# Side-chain replacements in an antibody Fv against an ABM domain

The starting design is an antibody Fv that lies across a helical stretch and the following loop of an ABM domain-containing protein from Actinomycetota. The structures and binding effects described here are all computed, not observed.

Target: MIIRVTDTAIDPEDLERCTRMLKDHITPALASLSGSRGIEIHVRVDESHGDLVEVAVVSRWDHRDAMELAVRSDEYTDAMAELRPLFQQAPIVRIFELVD

Starting design: VH: DVQLQESGPSLVKPSQTLSLTCSVTGDTSNFRKWSWIRKFPGNRLEYMGFVRKDGSAEYNPSLKSRISITRDTSKNQYYLDLNSVTTEDTATYYCANWELDYWGQGTLVTVSA VL: DIVLTQSPATLSVTPGNSVSLSCRASQSVDAVVHWYQQKSHESPRLLIKYTKKLESGIPSRFSGSGSGTDFTLSINSVETEDFGMYFCQQDQFGPITFGGGTKLEIK

The predicted pose of the binder on its target:
Amino acid sequence: MIIRVTDTAIDPEDLERCTRMLKDHITPALASLSGSRGIEIHVRVDESHGDLVEVAVVSRWDHRDAMELAVRSDEYTDAMAELRPLFQQAPIVRIFELVD
Amino acid sequence: DVQLQESGPSLVKPSQTLSLTCSVTGDTSNFRKWSWIRKFPGNRLEYMGFVRKDGSAEYNPSLKSRISITRDTSKNQYYLDLNSVTTEDTATYYCANWELDYWGQGTLVTVSA
Amino acid sequence: DIVLTQSPATLSVTPGNSVSLSCRASQSVDAVVHWYQQKSHESPRLLIKYTKKLESGIPSRFSGSGSGTDFTLSINSVETEDFGMYFCQQDQFGPITFGGGTKLEIK
């Protein structure tokens, strides 16, 4: 199982808009493909970037090919283009393999 | 629409601080972050860093010890200070929004003794 | 840092012919590559974002393709106004980086 984590910081005033766009556009774009096994949106609550709020999208995949197809899709990239002005830093992307 | 304009000296001596101003006009309501980019002789582009709405900044690690990007919220102005310049800092300097779809005209800064 | 390698460094073409410009990333940046044109004495102009999404006002003879590590900007039937520098740029991973550029010049 492959886990993708995409993390950035958001201005608090944009947080509700950001999370709504993630739910309405990013989640369906990632969930629609064969091999998608779950998508979660995380808002960090312990340490902060000063006044900024850390937000992450965590997605689970049967294999890397399914993940790559999803994040290269028009649906995903259209949504990311609209979200990009809200990012307060370049997103950090990490890809993990689940160890059981 | 927004317009960006760089201003500052065109000639700086080695070891001095290069200081530039970016003045932004037009509707800035959808713009939160402002970048500095430079183009060296030979056409190589280098992203220098950006400043956020709250005044915090992020810098290219290659410049981190020498660069400061700041803002004046009341003037819609953004500032680049590059310390301890050498002739290798000769470049055309641009300001832009963070998304890099609106750019200033650029200003050539020559570092020469 | 992600290194973007553009090739060729210079491309000579007769107006009316078609060309393709290459951008190769040192690791996968998925689809997060943008293309800029810079003519002499002008600032860079965004042509394409996210590999293939043509910006408003850019002629349809420009197109982009690729994914992962290999990206291409194509110009069908090059016009005299198209000569200049072309840069690819990625912001999938910080810091933002640019390719070394391809100069498109008249043959």

Binder residues carry H: or L: for the heavy or light chain and are numbered sequentially along each, without an antibody numbering scheme. Unprefixed residues belong to the target.

The light chain covers the helical surface. L:Asp30 pairs with Arg4 and Arg72, L:Lys52 with Asp74, L:Lys53 with Asp78 and L:Asp91 with Arg84, while L:Tyr50 lies against Thr77, Met80 and Ala81. On the heavy side, H:Trp98 rests on Arg84 and Phe87, H:Lys33 and H:Arg52 hydrogen-bond to the backbone between Pro85 and Gln88, and H:Arg32 and H:Lys53 reach toward Glu13.

## H:R52Y + H:E58Y + H:W98Y

H:R52Y + H:E58Y + H:W98Y is likely a large setback. The mutant cannot be placed reliably, so only the old contacts guide us. It gives up the arginine that binds the Gln88 backbone and shrinks the ring against Arg84 and Phe87, whereas H:Glu58 only grazed the target. The blame cannot be divided here.

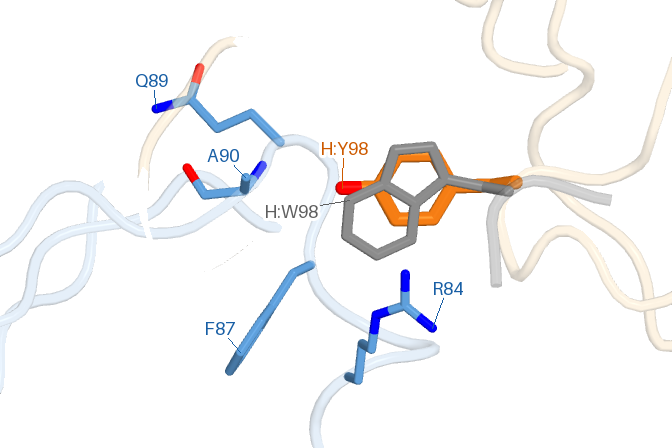
H:W98Y beside Arg84, Phe87, Gln89 and Ala90, with the old side chain gray, the new one orange and the target's residues blue. In every panel, a dashed line is a polar contact in that particular model; the discussion ignores those that don't recur across predictions.

## H:R52K + L:H34K + L:D91V

With H:R52K + L:H34K + L:D91V, the predicted outcome is a steep decline, and the pose is uncertain. L:His34 and L:Asp91 both met Arg84. Removing its acidic partner while adding a lysine nearby plausibly repels it, though the change at H:52 may contribute.

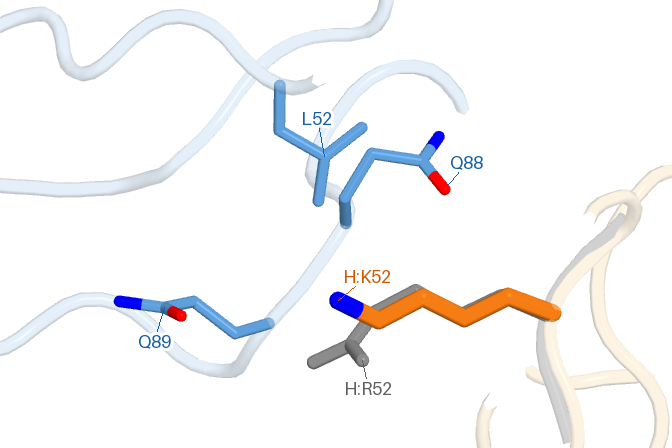
H:R52K near Leu52, Gln88 and Gln89, with the mutant laid onto the earlier pose.

## H:R32K

As far as predicted binding goes, H:R32K is neutral. Lysine keeps the salt bridges to Glu13 and Asp14 and no longer crowds the like-charged Arg17, and H:Trp98 adds contact with Gln89. Either base seems to serve, and the starting design stays.

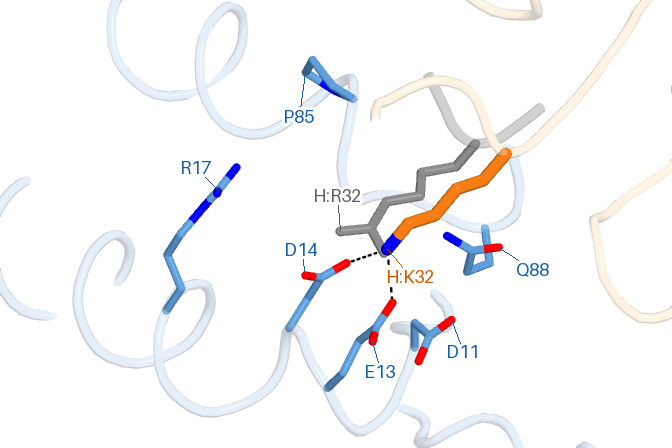
H:R32K with Asp11, Glu13, Asp14, Arg17, Pro85 and Gln88.

## L:Y50H

Under L:Y50H, computed affinity drops sharply, and no dependable pose emerges. The tyrosine in CDR-L2 lay across Thr77, Met80 and Ala81. A smaller, more polar imidazole probably covers this largely nonpolar patch poorly.

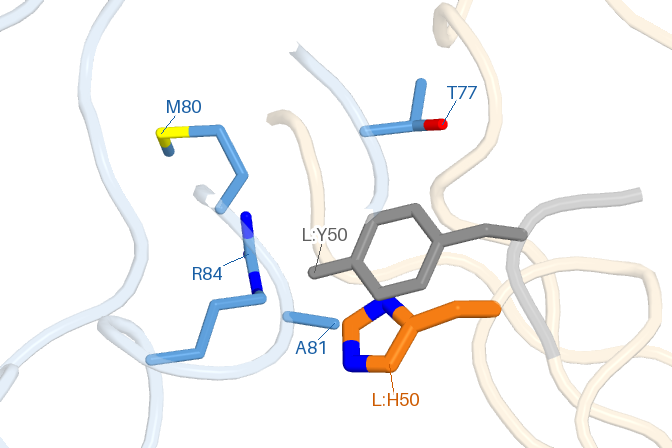
L:Y50H against Thr77, Met80, Ala81 and Arg84.

## L:D30L

In the L:D30L mutant, the modelled interaction is greatly weakened and the placement unclear. The CDR-L1 aspartate paired with Arg4 and Arg72 and touched Val71. Leucine might suit the valine, but it cannot compensate the arginines' charge, which is the likely cost.

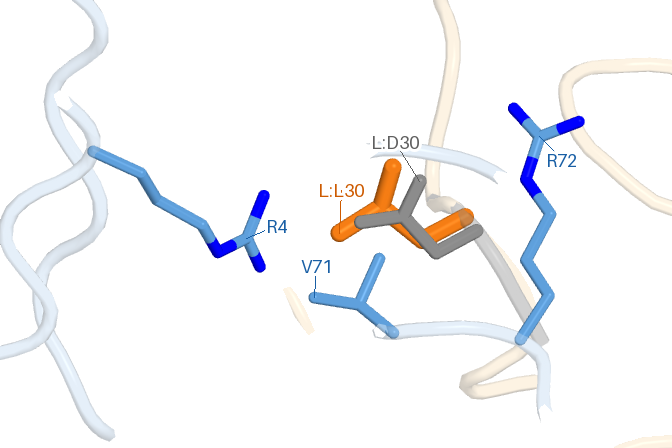
L:D30L near Arg4, Val71 and Arg72, with the mutant laid onto the earlier pose.

## L:K52I

L:K52I comes out far worse in predicted binding, again without a settled pose. Isoleucine cannot replace the lysine's salt bridge to Asp74, which suggests that this CDR-L2 charge pair matters.

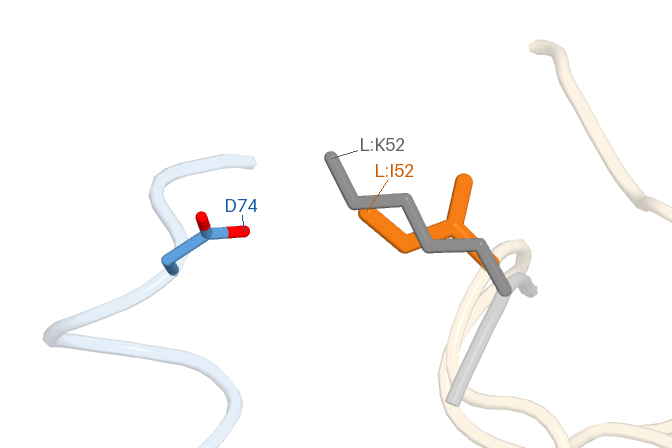
L:K52I beside Asp74.

## H:R32V + L:S28R

H:R32V + L:S28R is likely a major setback, and its geometry is unresolved. Valine forfeits the pairing with Glu13 and Asp14. L:Ser28 hydrogen-bonded to Arg72, so an arginine there would bring like charges together. Either replacement could be responsible.

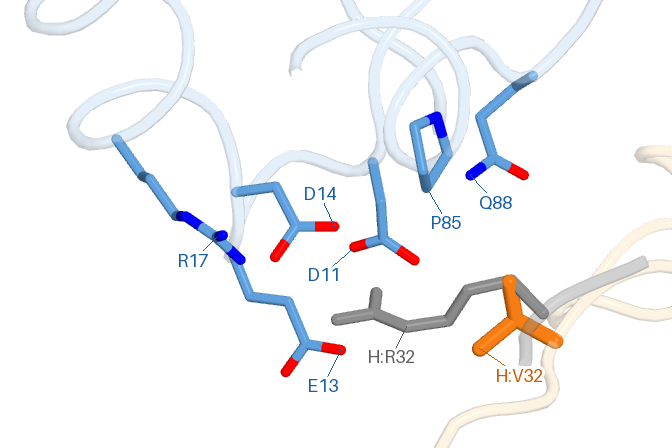
H:R32V with Asp11, Glu13, Asp14, Arg17, Pro85 and Gln88.

## H:F31S

For H:F31S, the predicted outcome is a large improvement, making it the best design so far. Neither side chain at this CDR-H1 position holds a steady target contact. Elsewhere, H:Trp98 gains Gln89 and L:Asp91 nestles against Arg84, while H:Arg32 loses its salt bridges to Glu13 and Asp14.

Removing the bulky ring may let the loop settle differently, although the contacts do not explain so large a gain. Those salt bridges appear dispensable.

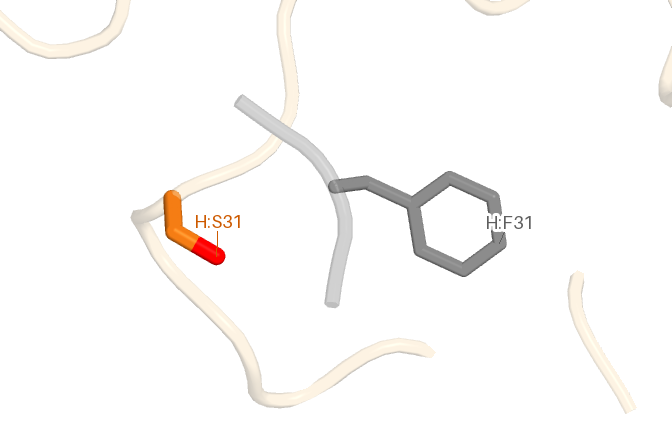
H:F31S, with the old binder laid onto the new pose and no target residue close enough to draw.

## H:R52P + H:D54S + L:F93Y

For computed binding, H:R52P + H:D54S + L:F93Y is neutral, so it is not kept. H:Arg52 touched Leu52 and Gln88 and bonded to the latter's backbone, whereas proline only brushes Gln88. Position H:54 stays clear of the target, and L:Tyr93 skims Ile95 as well as Val93. H:Phe50 gains contact with Gln89 as L:Asp91 eases off Arg84, so gains and losses may cancel.

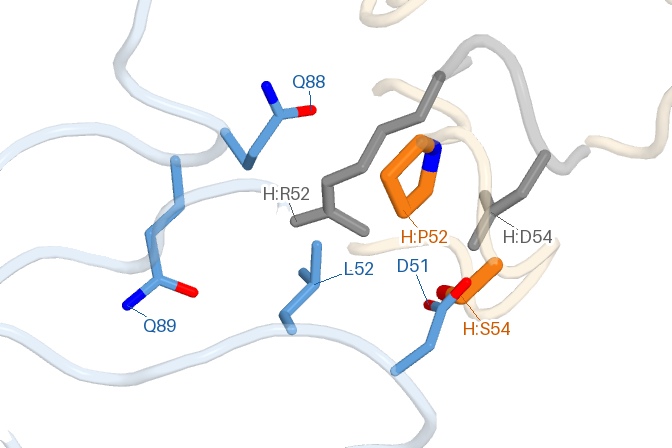
H:R52P and H:D54S near Asp51, Leu52, Gln88 and Gln89.

## H:R32K + H:R52P

Under H:R32K + H:R52P, predicted affinity falls a long way. H:Lys32 restores a salt bridge to Glu13, and H:Lys33 and H:Glu58 gain contact with Phe87 and Gln89. Proline still leans on Gln88 but cannot donate the hydrogen bond. Both replacements appeared in neutral mutants, so context seems to matter; the contacts do not account for the size of the drop.

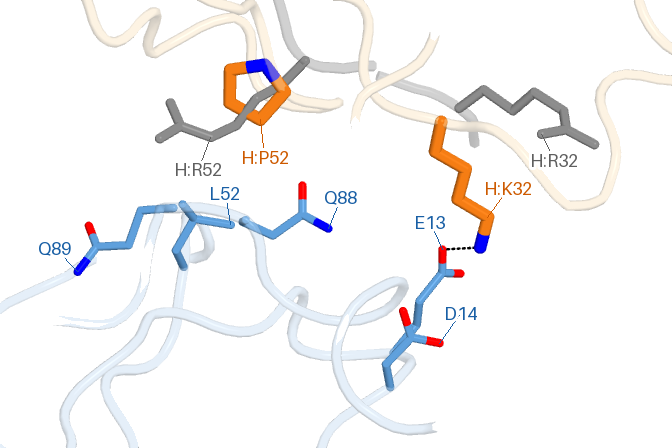
H:R52P and H:R32K with Glu13, Asp14, Leu52, Gln88 and Gln89.

## H:D54S + L:F93Y

In the H:D54S + L:F93Y mutant, the modelled interaction is strengthened, and both replacements are carried forward. The contacts hardly change: H:54 stays off the target, and the CDR-L3 ring still grazes Val93. Removing a negative charge near the target's Asp51 might help, but neither replacement is isolated. Since the pair was only neutral with H:R52P, proline seems to be a cost in that setting.

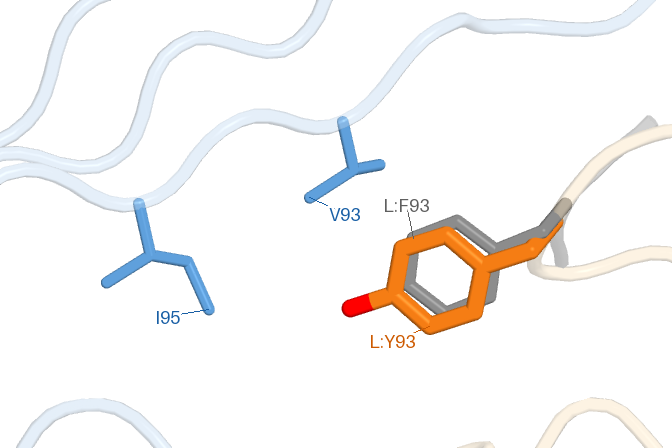
L:F93Y beside Val93 and Ile95.

## H:E58K + L:S28T + L:D91N

H:E58K + L:S28T + L:D91N ranks far lower in predicted binding and has no trustworthy pose. Asparagine keeps the shape of L:Asp91 but loses the charge that paired with Arg84, making it a natural suspect. Threonine could also disturb the hydrogen bond to Arg72, and the charge reversal at H:58 lies beside Gln88 and Gln89.

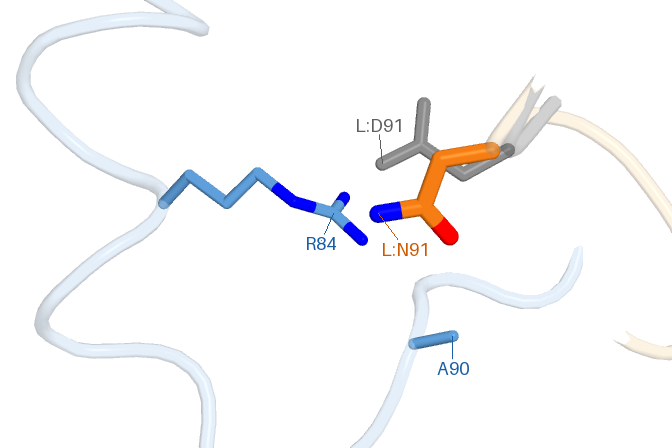
L:D91N near Arg84 and Ala90, with the mutant laid onto the earlier pose.

## H:R52P + L:Q92L + L:I96V

H:R52P + L:Q92L + L:I96V is likely an improvement and becomes the best design so far. Proline again surrenders the Gln88 hydrogen bond, and H:Trp98 leaves Gln89. In exchange, H:Lys33 meets Phe87, H:Phe50 meets Gln89 and H:Glu58 bonds to the Ala90 backbone.

L:Leu92 skims Arg4, Pro91 and Val93 as the glutamine did, and L:96 stays off the target. The heavy chain may sit better along the target loop, but no single replacement can take the credit.

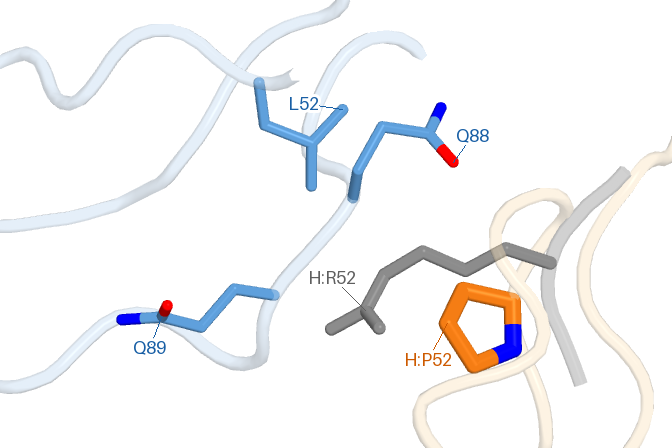
H:R52P with Leu52, Gln88 and Gln89.

## L:D30H + L:L92E

With L:D30H + L:L92E, the expected outcome for binding is a decline. Histidine keeps Val71 and hydrogen-bonds to Glu68 but loses the salt bridges to Arg4 and Arg72. L:Glu92 takes over the pairing with Arg4. Arg72 gains contact with L:Ser67 yet also loses its bond to L:Ser28, so the relocated acid looks like only a partial substitute.

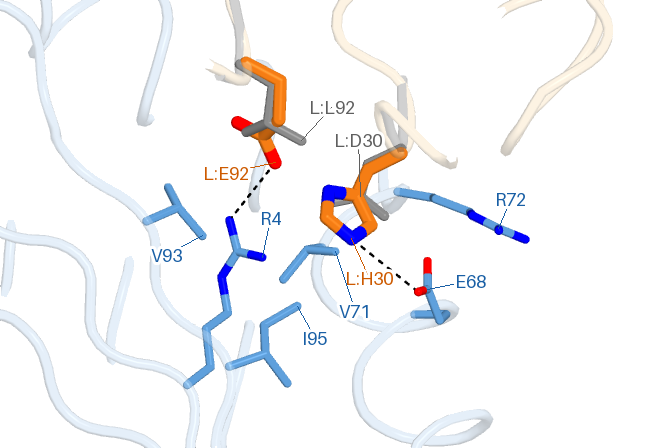
L:D30H and L:L92E among Arg4, Glu68, Val71, Arg72, Val93 and Ile95.

## H:F50V + H:E99I + L:D30L

As far as predicted binding goes, H:F50V + H:E99I + L:D30L is severely detrimental, leaving the pose in doubt. L:D30L was already costly alone, and it again removes the arginines' partner. Losing the H:Phe50 ring against Gln89 may add to that, while H:Glu99 only grazed Pro85.

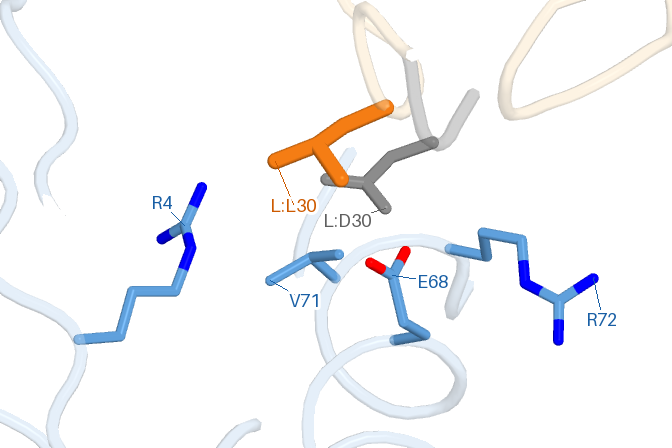
L:D30L with Arg4, Glu68, Val71 and Arg72.

## H:K33H + L:D30S + L:L92Y

Under H:K33H + L:D30S + L:L92Y, computed affinity moves far downward, with no reliable placement. Histidine probably cannot match the lysine's reach to the backbone of Pro85 and Phe87. Serine removes the charge at L:30, and tyrosine adds bulk near Arg4, Pro91 and Val93. Their separate effects are unknown.

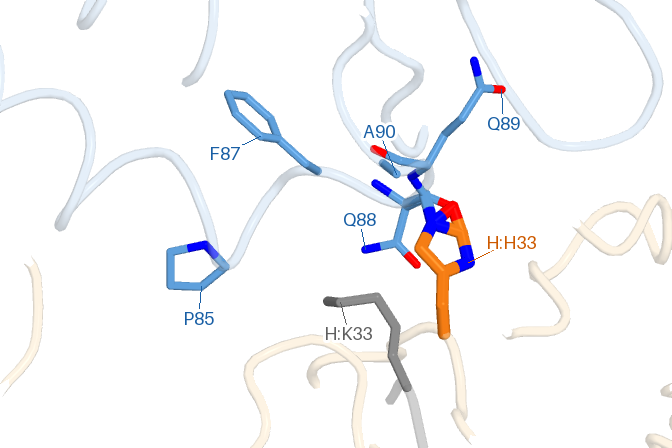
H:K33H beside Pro85, Phe87, Gln88, Gln89 and Ala90.

## H:E99L + L:Y50F

In the H:E99L + L:Y50F mutant, the predicted interaction is much weaker. Leucine presses against Arg84 and Pro85, where glutamate only grazed the proline. The L:50 ring, now without its hydroxyl, keeps Ala81 but trades Thr77 for Met80 and Arg84.

Although H:Phe50, L:His34 and L:Lys53 gain contacts, H:Trp98 loses Arg84 and Pro91, and H:Lys33 no longer rests against Phe87. The new hydrophobic contacts may come at the expense of the tryptophan's fit.

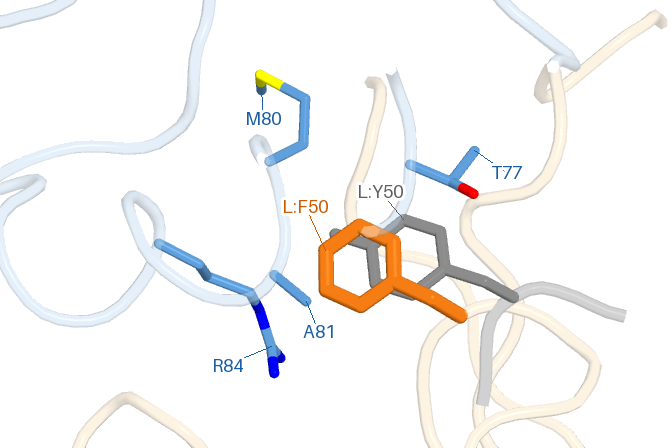
L:Y50F against Thr77, Met80, Ala81 and Arg84.

## H:W98Y

H:W98Y scores far worse for predicted binding. The CDR-H3 indole fitted against Arg84, Phe87, Ala90 and Pro91, whereas tyrosine loses Phe87 and only skims the site. L:Asp30 also sits less snugly against Arg72, and a renewed salt bridge from H:Arg32 to Asp14 does not compensate. The larger ring seems necessary, which may also explain the earlier mutant containing H:W98Y.

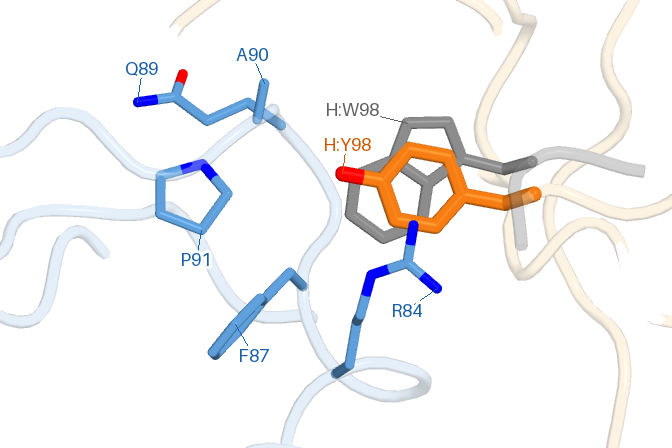
H:W98Y with Arg84, Phe87, Gln89, Ala90 and Pro91.

## The resulting design

The best design overall carries H:F31S + H:R52P + H:D54S + L:Q92L + L:F93Y + L:I96V. Its predicted binding is far better than the start's, and its interface is modelled with confidence.

Final design: VH: DVQLQESGPSLVKPSQTLSLTCSVTGDTSNSRKWSWIRKFPGNRLEYMGFVPKSGSAEYNPSLKSRISITRDTSKNQYYLDLNSVTTEDTATYYCANWELDYWGQGTLVTVSA VL: DIVLTQSPATLSVTPGNSVSLSCRASQSVDAVVHWYQQKSHESPRLLIKYTKKLESGIPSRFSGSGSGTDFTLSINSVETEDFGMYFCQQDLYGPVTFGGGTKLEIK

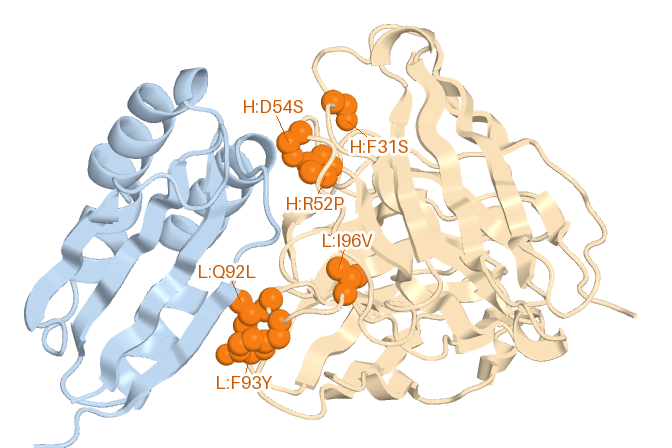
The whole final complex, with the target pale blue, the binder pale orange and the side chains that differ from the start as orange spheres.

## What this target wants from a binder

The predictions favor matched charges along the helical surface: aspartate at L:30 for Arg4 and Arg72, and lysine at L:52 for Asp74. Aspartate at L:91 for Arg84 also looks important, though it was never changed alone, and lysine at L:53 keeps its pairing with Asp78 in the final model. Tyrosine at L:50 suits Thr77 and Ala81, and a small serine at L:28 bonds to Arg72.

Along the target loop, they favor tryptophan at H:98 against Arg84, Phe87, Ala90 and Pro91. It is supported by H:Lys33 and H:Glu58 bonding to the backbone and H:Phe50 lying against Gln89.

The predicted gains come from the margins, most clearly a small serine at H:31, while proline at H:52 depends on its company. The models argue against neutralizing the central charge pairs, shrinking the rings at H:98 and L:50, or adding positive charge beside the target's arginines, and they show no reward for restoring the salt bridges to Glu13 and Asp14.